The target is thioredoxin from Pseudomonadota.

Target sequence: MITNLTQENFNSQVAKAPGTHVIRFWASWCKPCTMAQPIFMKVAQAMQAEAHFAEVNIDTQPDLARRFGIRSIPTVVVAKDGEAVDGSMGVVDQGTLKALVKRHLD

Starting binder sequence: QPPVSADFRLDAEEFEEVKAVLRADDDYGGPPAFGVFLRPDGTYDLEVRAQDPDDPAARAEVEYLARLIEAKVREVRARR

Predicted structure:
């Protein structure tokens, strides 16, 4: 349902995959990230026909965090063709996250 | 008044200890964003920042976490 991104699968799952990708950045020691996870899952379930949802653990994948210029967590990035086009920092509610994704659907 | 952010320069051992304390602590839940930057010399900049700087509760969480991190760092450094 939500793809766990690593350096090994990033190209096939995101950079070379068509469509809108919604990627959250998190770490296990980040309680706000853990609080945000159920919200992200609900949006993913509701919109999985329209966008691809993924996550990056910044402790195990620091190079992916750096590639997207992630300076803080939790953060959600919307990406197309492997490049960020929008994002949201901090914990946001389901409606805000849905609106963010909808702005970038084709 | 509680600060909107707190900043720490940590080596790798200190950061691992800080992660463990943050992971284990059940008393914080609604904060802040965490800024993490790995410096070229192998040390880390860790920032704890209020998501809403105008919210006194968010700033209080920053102060709480800053004291928790400070105590752990002091403990680690004293062992050396």
């Amino acid at each position: 349902m939500i793809t766990n991104l690593t350096q090994e699968n990033f190209n096939s799952q995101v950079a070379k995959a068509p469509g809108t990708h919604v990627i959250r950045f998190w770490a296990s020691w980040c309680k706000p990230c853990t609080m945000a996870q159920p919200i992200f899952m609900k949006v993913a379930q509701a919109m999985q026909a329209e966008a691809h949802f993924a996550e990056v653990n910044i402790d195990t994948q620091p190079d992916l965090a750096r590639r997207f210029g992630i300076r803080s967590i939790p953060t959600v990035v919307v990406a197309k063709d492997g490049e960020a086009v929008d994002g949201s920092m901090g914990v946001v509610d389901q409606g805000t996250l849905k609106a963010l994704v909808k702005r970038h659907l084709d | 008044q509680p600060p909107v952010s707190a900043d720490f320069r940590l080596d790798a051992e200190e950061f691992e200890e800080v992660k463990a304390v943050l992971r284990a602590d059940d008393d914080y839940g609604g904060p802040p964003a965490f800024g993490v930057f790995l410096r070229p010399d192998g040390t880390y900049d860790l920032e704890v920042r209020a998501q809403d700087p105008d919210d006194p509760a968010a700033r209080a969480e920053v102060e709480y976490l800053a004291r928790l991190i400070e105590a752990k760092v002091r403990e680690v450094r004293a062992r050396r």

All structures and binding effects here are computed predictions, not experimental findings.

## Candidate 1

How does the binder mutation Gln51Lys change binding to the target?

Prediction: It erodes binding, so the starting design remains the reference. In a binder loop, Gln51 rests against target Gly90 and Val91 and hydrogen-bonds to the Val91 backbone. Lysine makes no lasting contact, which suggests that a neutral amide suits this spot better than a flexible, charged side chain.

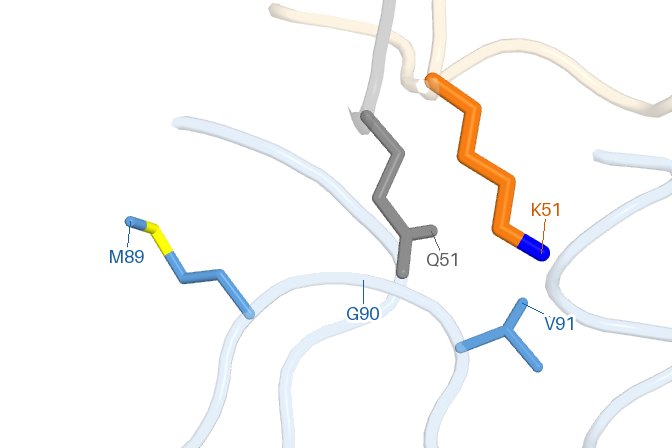
Gln51Lys near target Met89, Gly90 and Val91, with the old side chain gray, the new one orange and the target's residues blue. In every panel, a dashed line is a polar contact in that particular model; only those that persist from model to model count as bonds in the text.

## Candidate 2

Is it correct to say that the Leu22Gln and Phe34Met variant outperforms the reference?

Prediction: Incorrect; it underperforms badly and is dropped. Binder Leu22, in the first helix, and Phe34, in the second strand, both lie against target Trp29. Phe34 also meets target Cys30 and Pro32 and forms a backbone hydrogen bond with target Ile73. The variant has no reliably modelled complex. Weakened nonpolar packing is a plausible cause, but the two mutations cannot be separated.

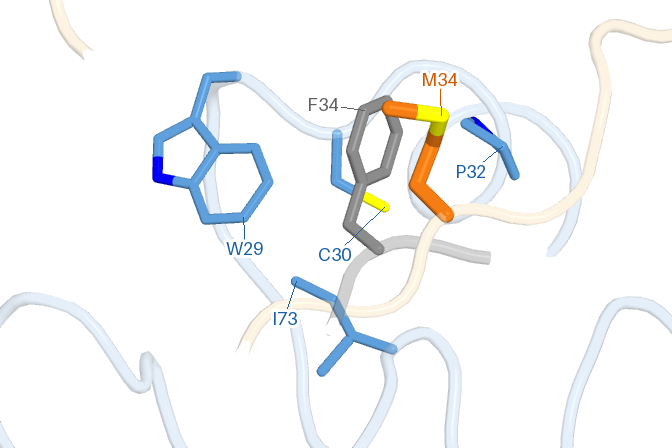
Phe34Met with target Trp29, Cys30, Pro32 and Ile73.

## Candidate 3

Would the Ala33Tyr and Phe34Glu variant be preferred over the reference?

Prediction: No, the reference binds far better and stays. Binder Ala33, in the second strand, only grazes target Ile73, and the variant cannot be placed on the target with confidence. Glutamate brings a charge to the nonpolar patch that Phe34 covers, which is probably costly, though the tyrosine may contribute.

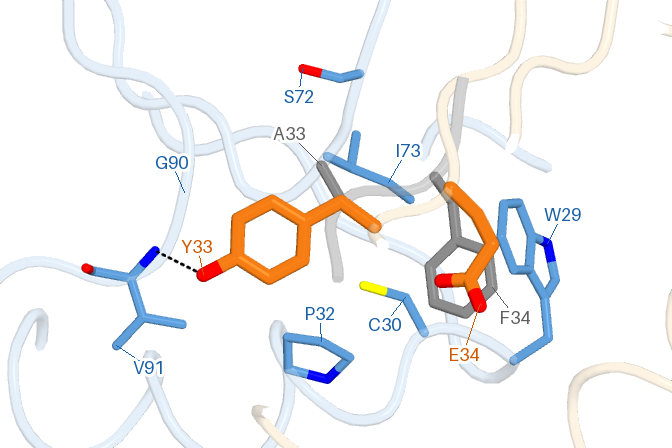
Ala33Tyr and Phe34Glu with target residues including Trp29, Pro32 and Ile73.

## Candidate 4

Do Asp26Glu and Phe34Ile together compromise binding?

Prediction: Yes, binding is compromised, and neither is kept. Binder loop residue Asp26 brushes target Lys31, whereas glutamate finds no stable partner. Ile34 retains target Trp29, Cys30 and the Ile73 backbone bond but loses target Pro32. A branched side chain may fit less well than a flat ring, although either mutation could be responsible.

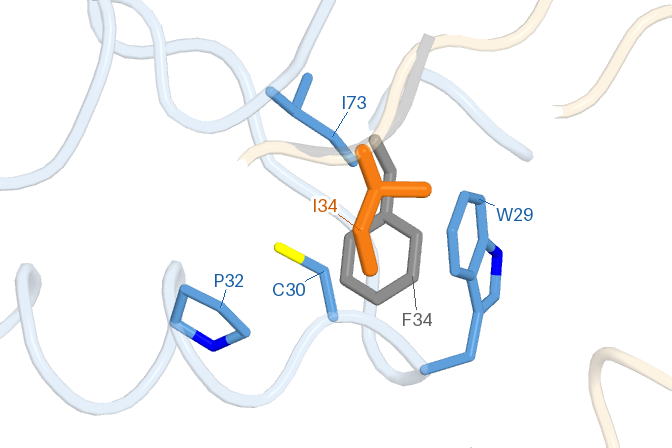
Phe34Ile with target Trp29, Cys30, Pro32 and Ile73.

## Candidate 5

What does Ala33Arg do to binding?

Prediction: It boosts binding, and this variant becomes the reference. Where alanine hardly reaches target Ile73, arginine lies along target Ser72, Met89 and Gly90. Binder Val36 also picks up a contact with target Ile58. The larger side chain probably helps by covering surface that alanine leaves open.

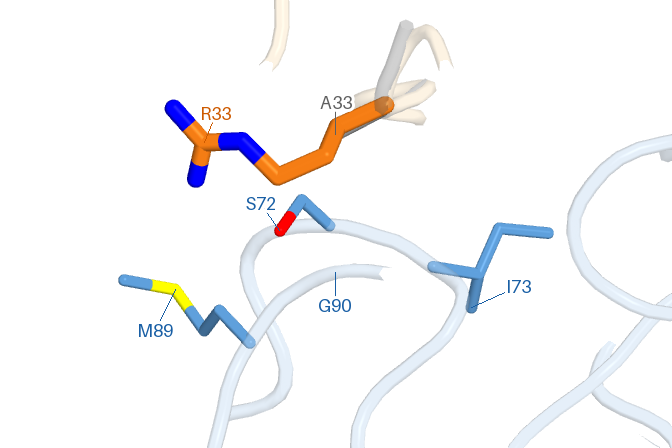
Ala33Arg with target Ser72, Ile73, Met89 and Gly90.

## Candidate 6

Does the Gly30Ala variant outperform the reference?

Prediction: Yes, it binds better and takes over as the reference. Binder Gly30, in a loop, skims target Pro32 and Met35, while alanine has no persistent target contact. The contacts do not explain the gain; a less flexible loop is one possibility.

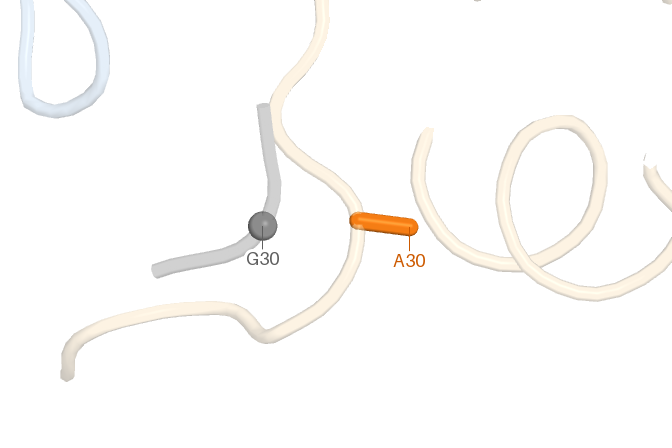
Gly30Ala, with no target residue close enough to be drawn.

## Candidate 7

Would the Lys19Arg variant be preferred for engaging the target?

Prediction: No; the two bind about equally, so lysine stays. From the binder's first helix, either residue leans on target Trp29 and forms a salt bridge with target Asp59. Both offer a long hydrocarbon stem with a positive tip, which likely makes them interchangeable.

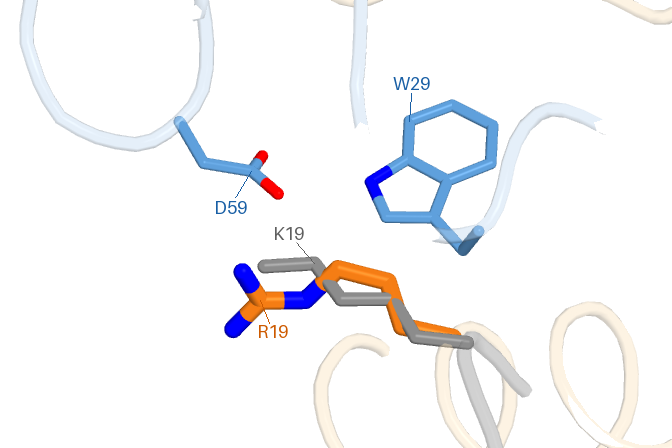
Lys19Arg with target Trp29 and Asp59.

## Candidate 8

Does Gln51Glu compromise binding?

Prediction: Yes, severely, and the reference stands. Glutamate loses the binder's packing against target Gly90 and Val91 and its bond to the Val91 backbone, leaving only glancing contact with target Met89 and Gly90. It has glutamine's shape but is charged and cannot donate a side-chain hydrogen bond, which may explain the loss.

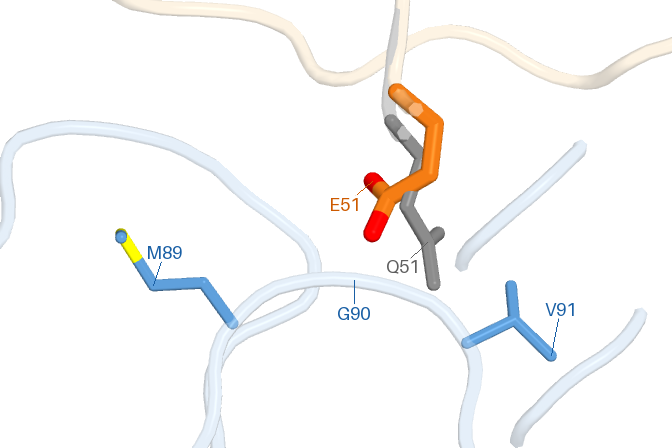
Gln51Glu with target Met89, Gly90 and Val91.

## Candidate 9

How do Lys19Pro and Pro31Phe together change binding?

Prediction: They erode it sharply and are discarded. In the reference, binder Lys19 engages target Trp29 and Asp59, and the binder's loop residue Pro31 nestles against target Pro32, Met35 and Val91. No dependable bound arrangement emerges for the variant. Proline removes a charge and can disrupt a helix, while phenylalanine may crowd the loop; either could be the cause.

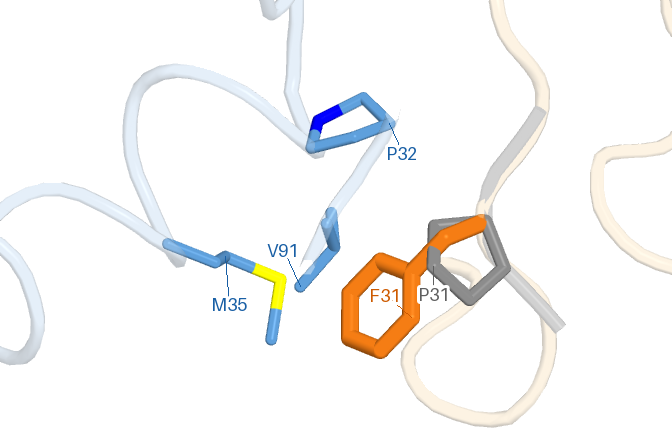
Pro31Phe with target Pro32, Met35 and Val91.

## Candidate 10

Is it correct to say that the Phe15Leu and Pro32Val variant outperforms the reference?

Prediction: Correct; it binds better, and both mutations enter the reference. In the first helix, Leu15 gives up the contact Phe15 makes with target Trp29. In the second strand, binder Pro32 sits against the target's own Pro32, whereas valine only brushes target Pro32, Ile73 and Pro74.

Elsewhere, binder Leu22 gains a backbone hydrogen bond with target Lys31, and binder Phe37 meets target Arg71. Binder Pro31 loses target Pro32, and binder Val36 loses target Ile58. Valine's preference for strands may help the binder settle, but the contacts give no clear explanation and neither mutation can be credited alone.

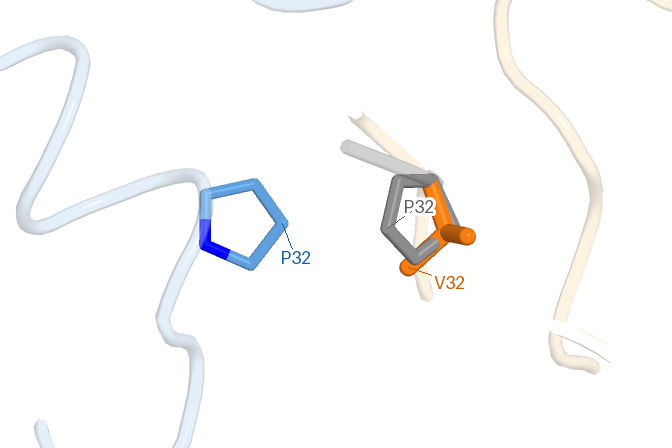
Pro32Val in the binder, beside the target's Pro32.

## Candidate 11

Would the Phe34Trp variant be preferred over the reference?

Prediction: No, the reference binds much better and is retained. Phenylalanine fits against target Trp29, Cys30 and Pro32, but with tryptophan the binder has no trustworthy placement. The double ring is probably too bulky for this site.

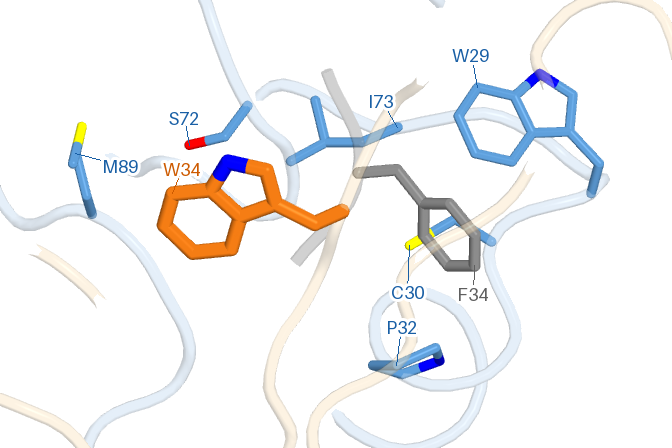
Phe34Trp with target residues including Trp29, Cys30, Pro32 and Ile73.

## Candidate 12

Does Lys19Leu compromise binding?

Prediction: Yes, heavily, so lysine stays. Leucine still touches target Trp29 but cannot form the salt bridge with target Asp59. Binder Leu22 also loses its bond with target Lys31, and binder Pro31 leaves target Val91. Since arginine is tolerated here, the positive charge appears to be what matters.

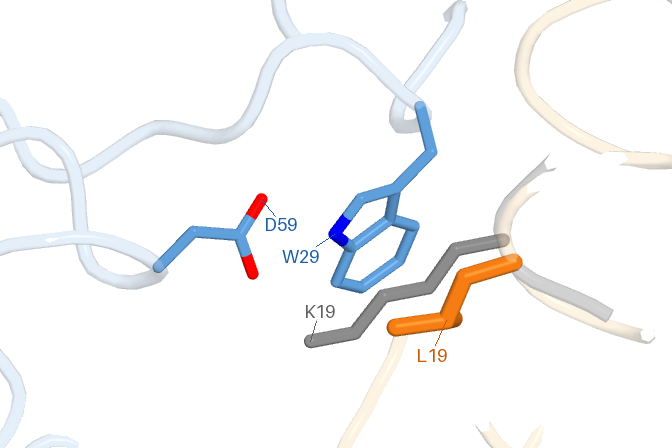
Lys19Leu with target Trp29 and Asp59.

## Candidate 13

What effect does Gly35Phe have on binding?

Prediction: It weakens binding and is not adopted. Binder Gly35, in the second strand, lightly contacts target Arg71 and Ser72. Phenylalanine presses against Arg71, but binder Phe37 loses that same partner, and binder Arg33 no longer packs against Ser72. The ring seems to gain its contact at its neighbors' expense.

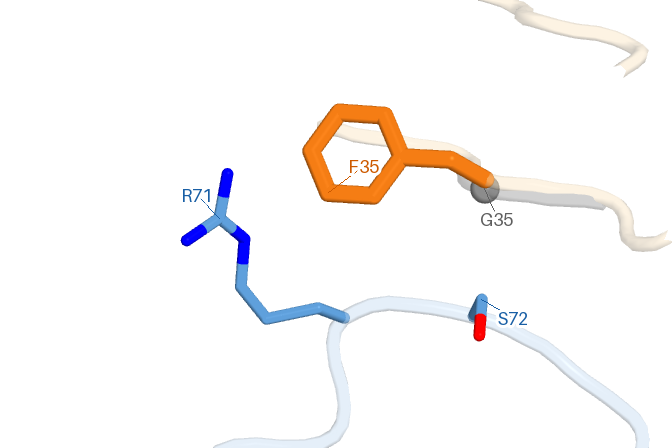
Gly35Phe with target Arg71 and Ser72.

## Candidate 14

Does the Arg33Val variant outperform the reference?

Prediction: No; performance is on par, and arginine remains. In the current reference, binder Arg33 hydrogen-bonds to target Ser72 and lies along Ser72, Met89 and Gly90. Valine lacks that bond but contacts target Ser72, Ile73 and Met89. This suggests that covering the surface counts for more than charge.

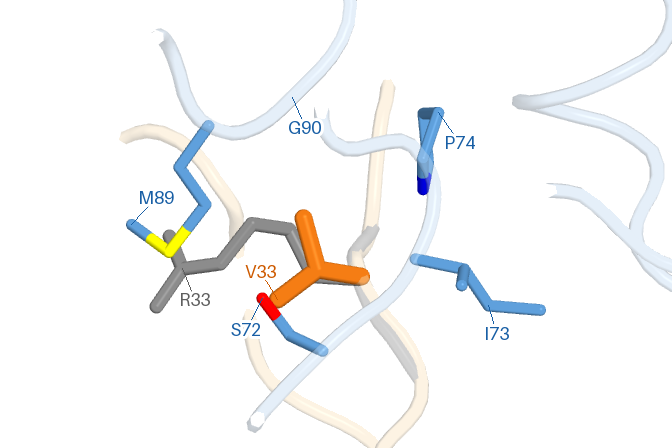
Arg33Val with target Ser72, Ile73, Pro74, Met89 and Gly90.

## Candidate 15

Would the Phe34Tyr variant be preferred for engaging the target?

Prediction: No; neither binds clearly better, so phenylalanine stays. Tyrosine preserves the contacts with target Trp29 and Cys30 and the backbone bond with target Ile73, while losing target Pro32. A single aromatic ring appears to suit the site, and the Pro32 contact seems dispensable.

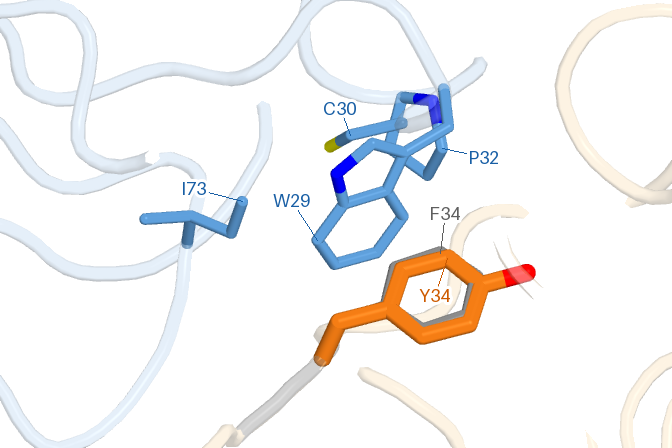
Phe34Tyr with target Trp29, Cys30, Pro32 and Ile73.

## Candidate 16

Does Leu22Met compromise binding?

Prediction: No, binding is intact, though with no gain the reference is unchanged. Methionine rests on target Trp29 as leucine does, and the backbone bond with target Lys31 disappears at no evident cost. Either nonpolar side chain seems adequate beside the tryptophan ring.

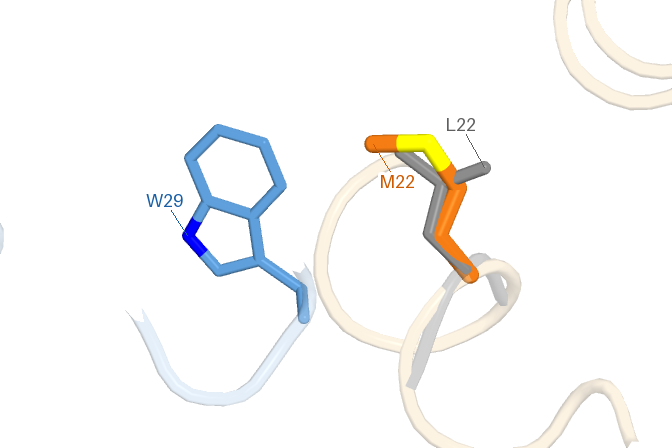
Leu22Met with target Trp29.

## Candidate 17

How do Phe34Leu and Gln51Arg together change binding?

Prediction: They erode it greatly, and neither is carried forward. Leu34 keeps target Trp29, Cys30 and the Ile73 backbone bond but not target Pro32. Arg51 scarcely reaches target Val91, losing glutamine's packing and hydrogen bond.

Binder Tyr28 gains bonds to the backbone of target Trp29 and Lys31 and a contact with target Pro32. Meanwhile, binder Leu22 and Asp25 lose their backbone bonds with target Lys31, and binder Pro31 loses target Val91. The result fits the other charged replacements of Gln51, but leucine may share the blame.

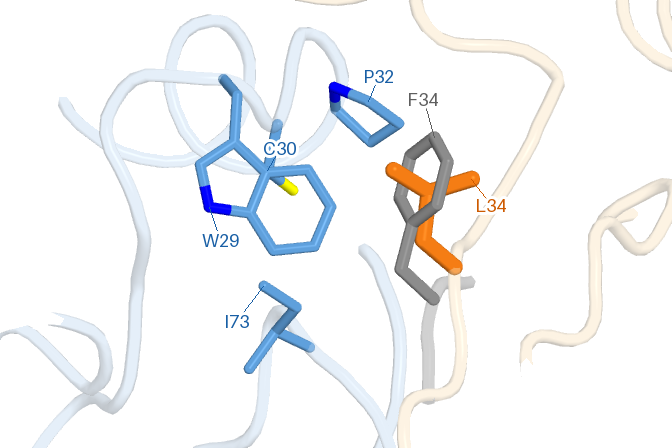
Phe34Leu with target Trp29, Cys30, Pro32 and Ile73.

## Candidate 18

Is it correct to say that the Phe37Gln variant outperforms the reference?

Prediction: Incorrect; the two are about level, and the reference holds. Phe37, in the binder's second strand, lies against target Arg71, whereas glutamine only grazes target Ile70 and Arg71. Binder Leu22 also loses its backbone bond with target Lys31. Both contacts apparently contribute little.

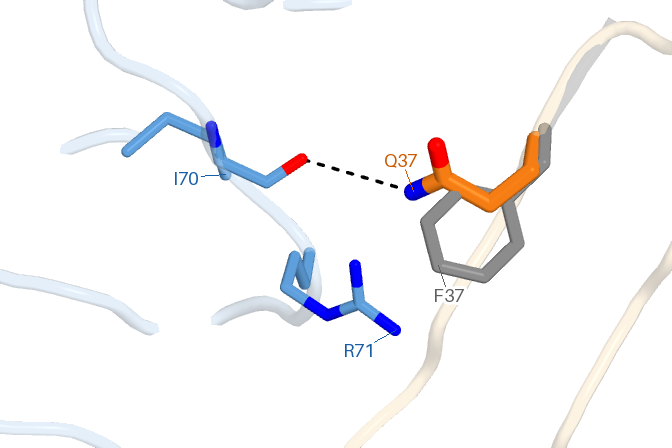
Phe37Gln with target Ile70 and Arg71.

## What the predictions favor

The best design is candidate 10, which carries Phe15Leu, Gly30Ala, Pro32Val and Ala33Arg. It is predicted to bind far better than the starting design, with a confidently modelled interface.

Final binder sequence: QPPVSADFRLDAEELEEVKAVLRADDDYGAPVRFGVFLRPDGTYDLEVRAQDPDDPAARAEVEYLARLIEAKVREVRARR

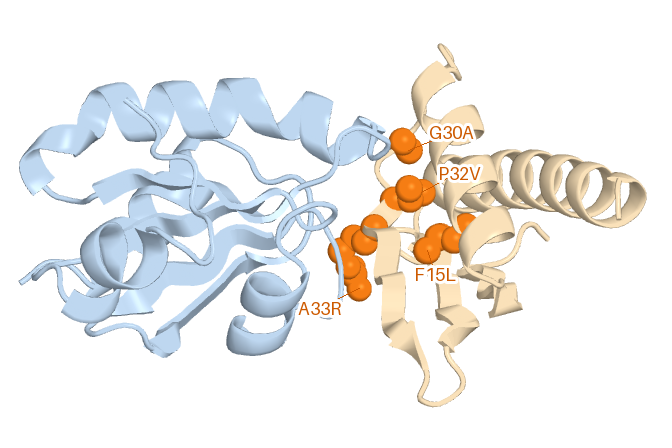
The final complex, with the target pale blue, the binder pale orange and the side chains that differ from the start as orange spheres.

The modelled interface centers on target Trp29, which binder Lys19, Leu22, Arg23, Phe34 and Val36 surround. The predictions favor lysine or arginine at binder position 19 to pair with target Asp59, and leucine or methionine at 22. Position 34, whose backbone bonds to target Ile73, does best with phenylalanine or tyrosine.

Across target Ser72 and Met89, binder position 33 benefits from more than alanine, with arginine and valine serving alike. Glutamine is favored at 51, against target Gly90 and Val91. Alanine at 30 and the Leu15 and Val32 pair help for less clear reasons, while position 37 tolerates glutamine.

The predictions argue against losing the positive charge at binder position 19, adding a charge at 51, and placing tryptophan at 34 or phenylalanine at 35. Nonaromatic residues at 34 also fare poorly, although each is tested only alongside another mutation.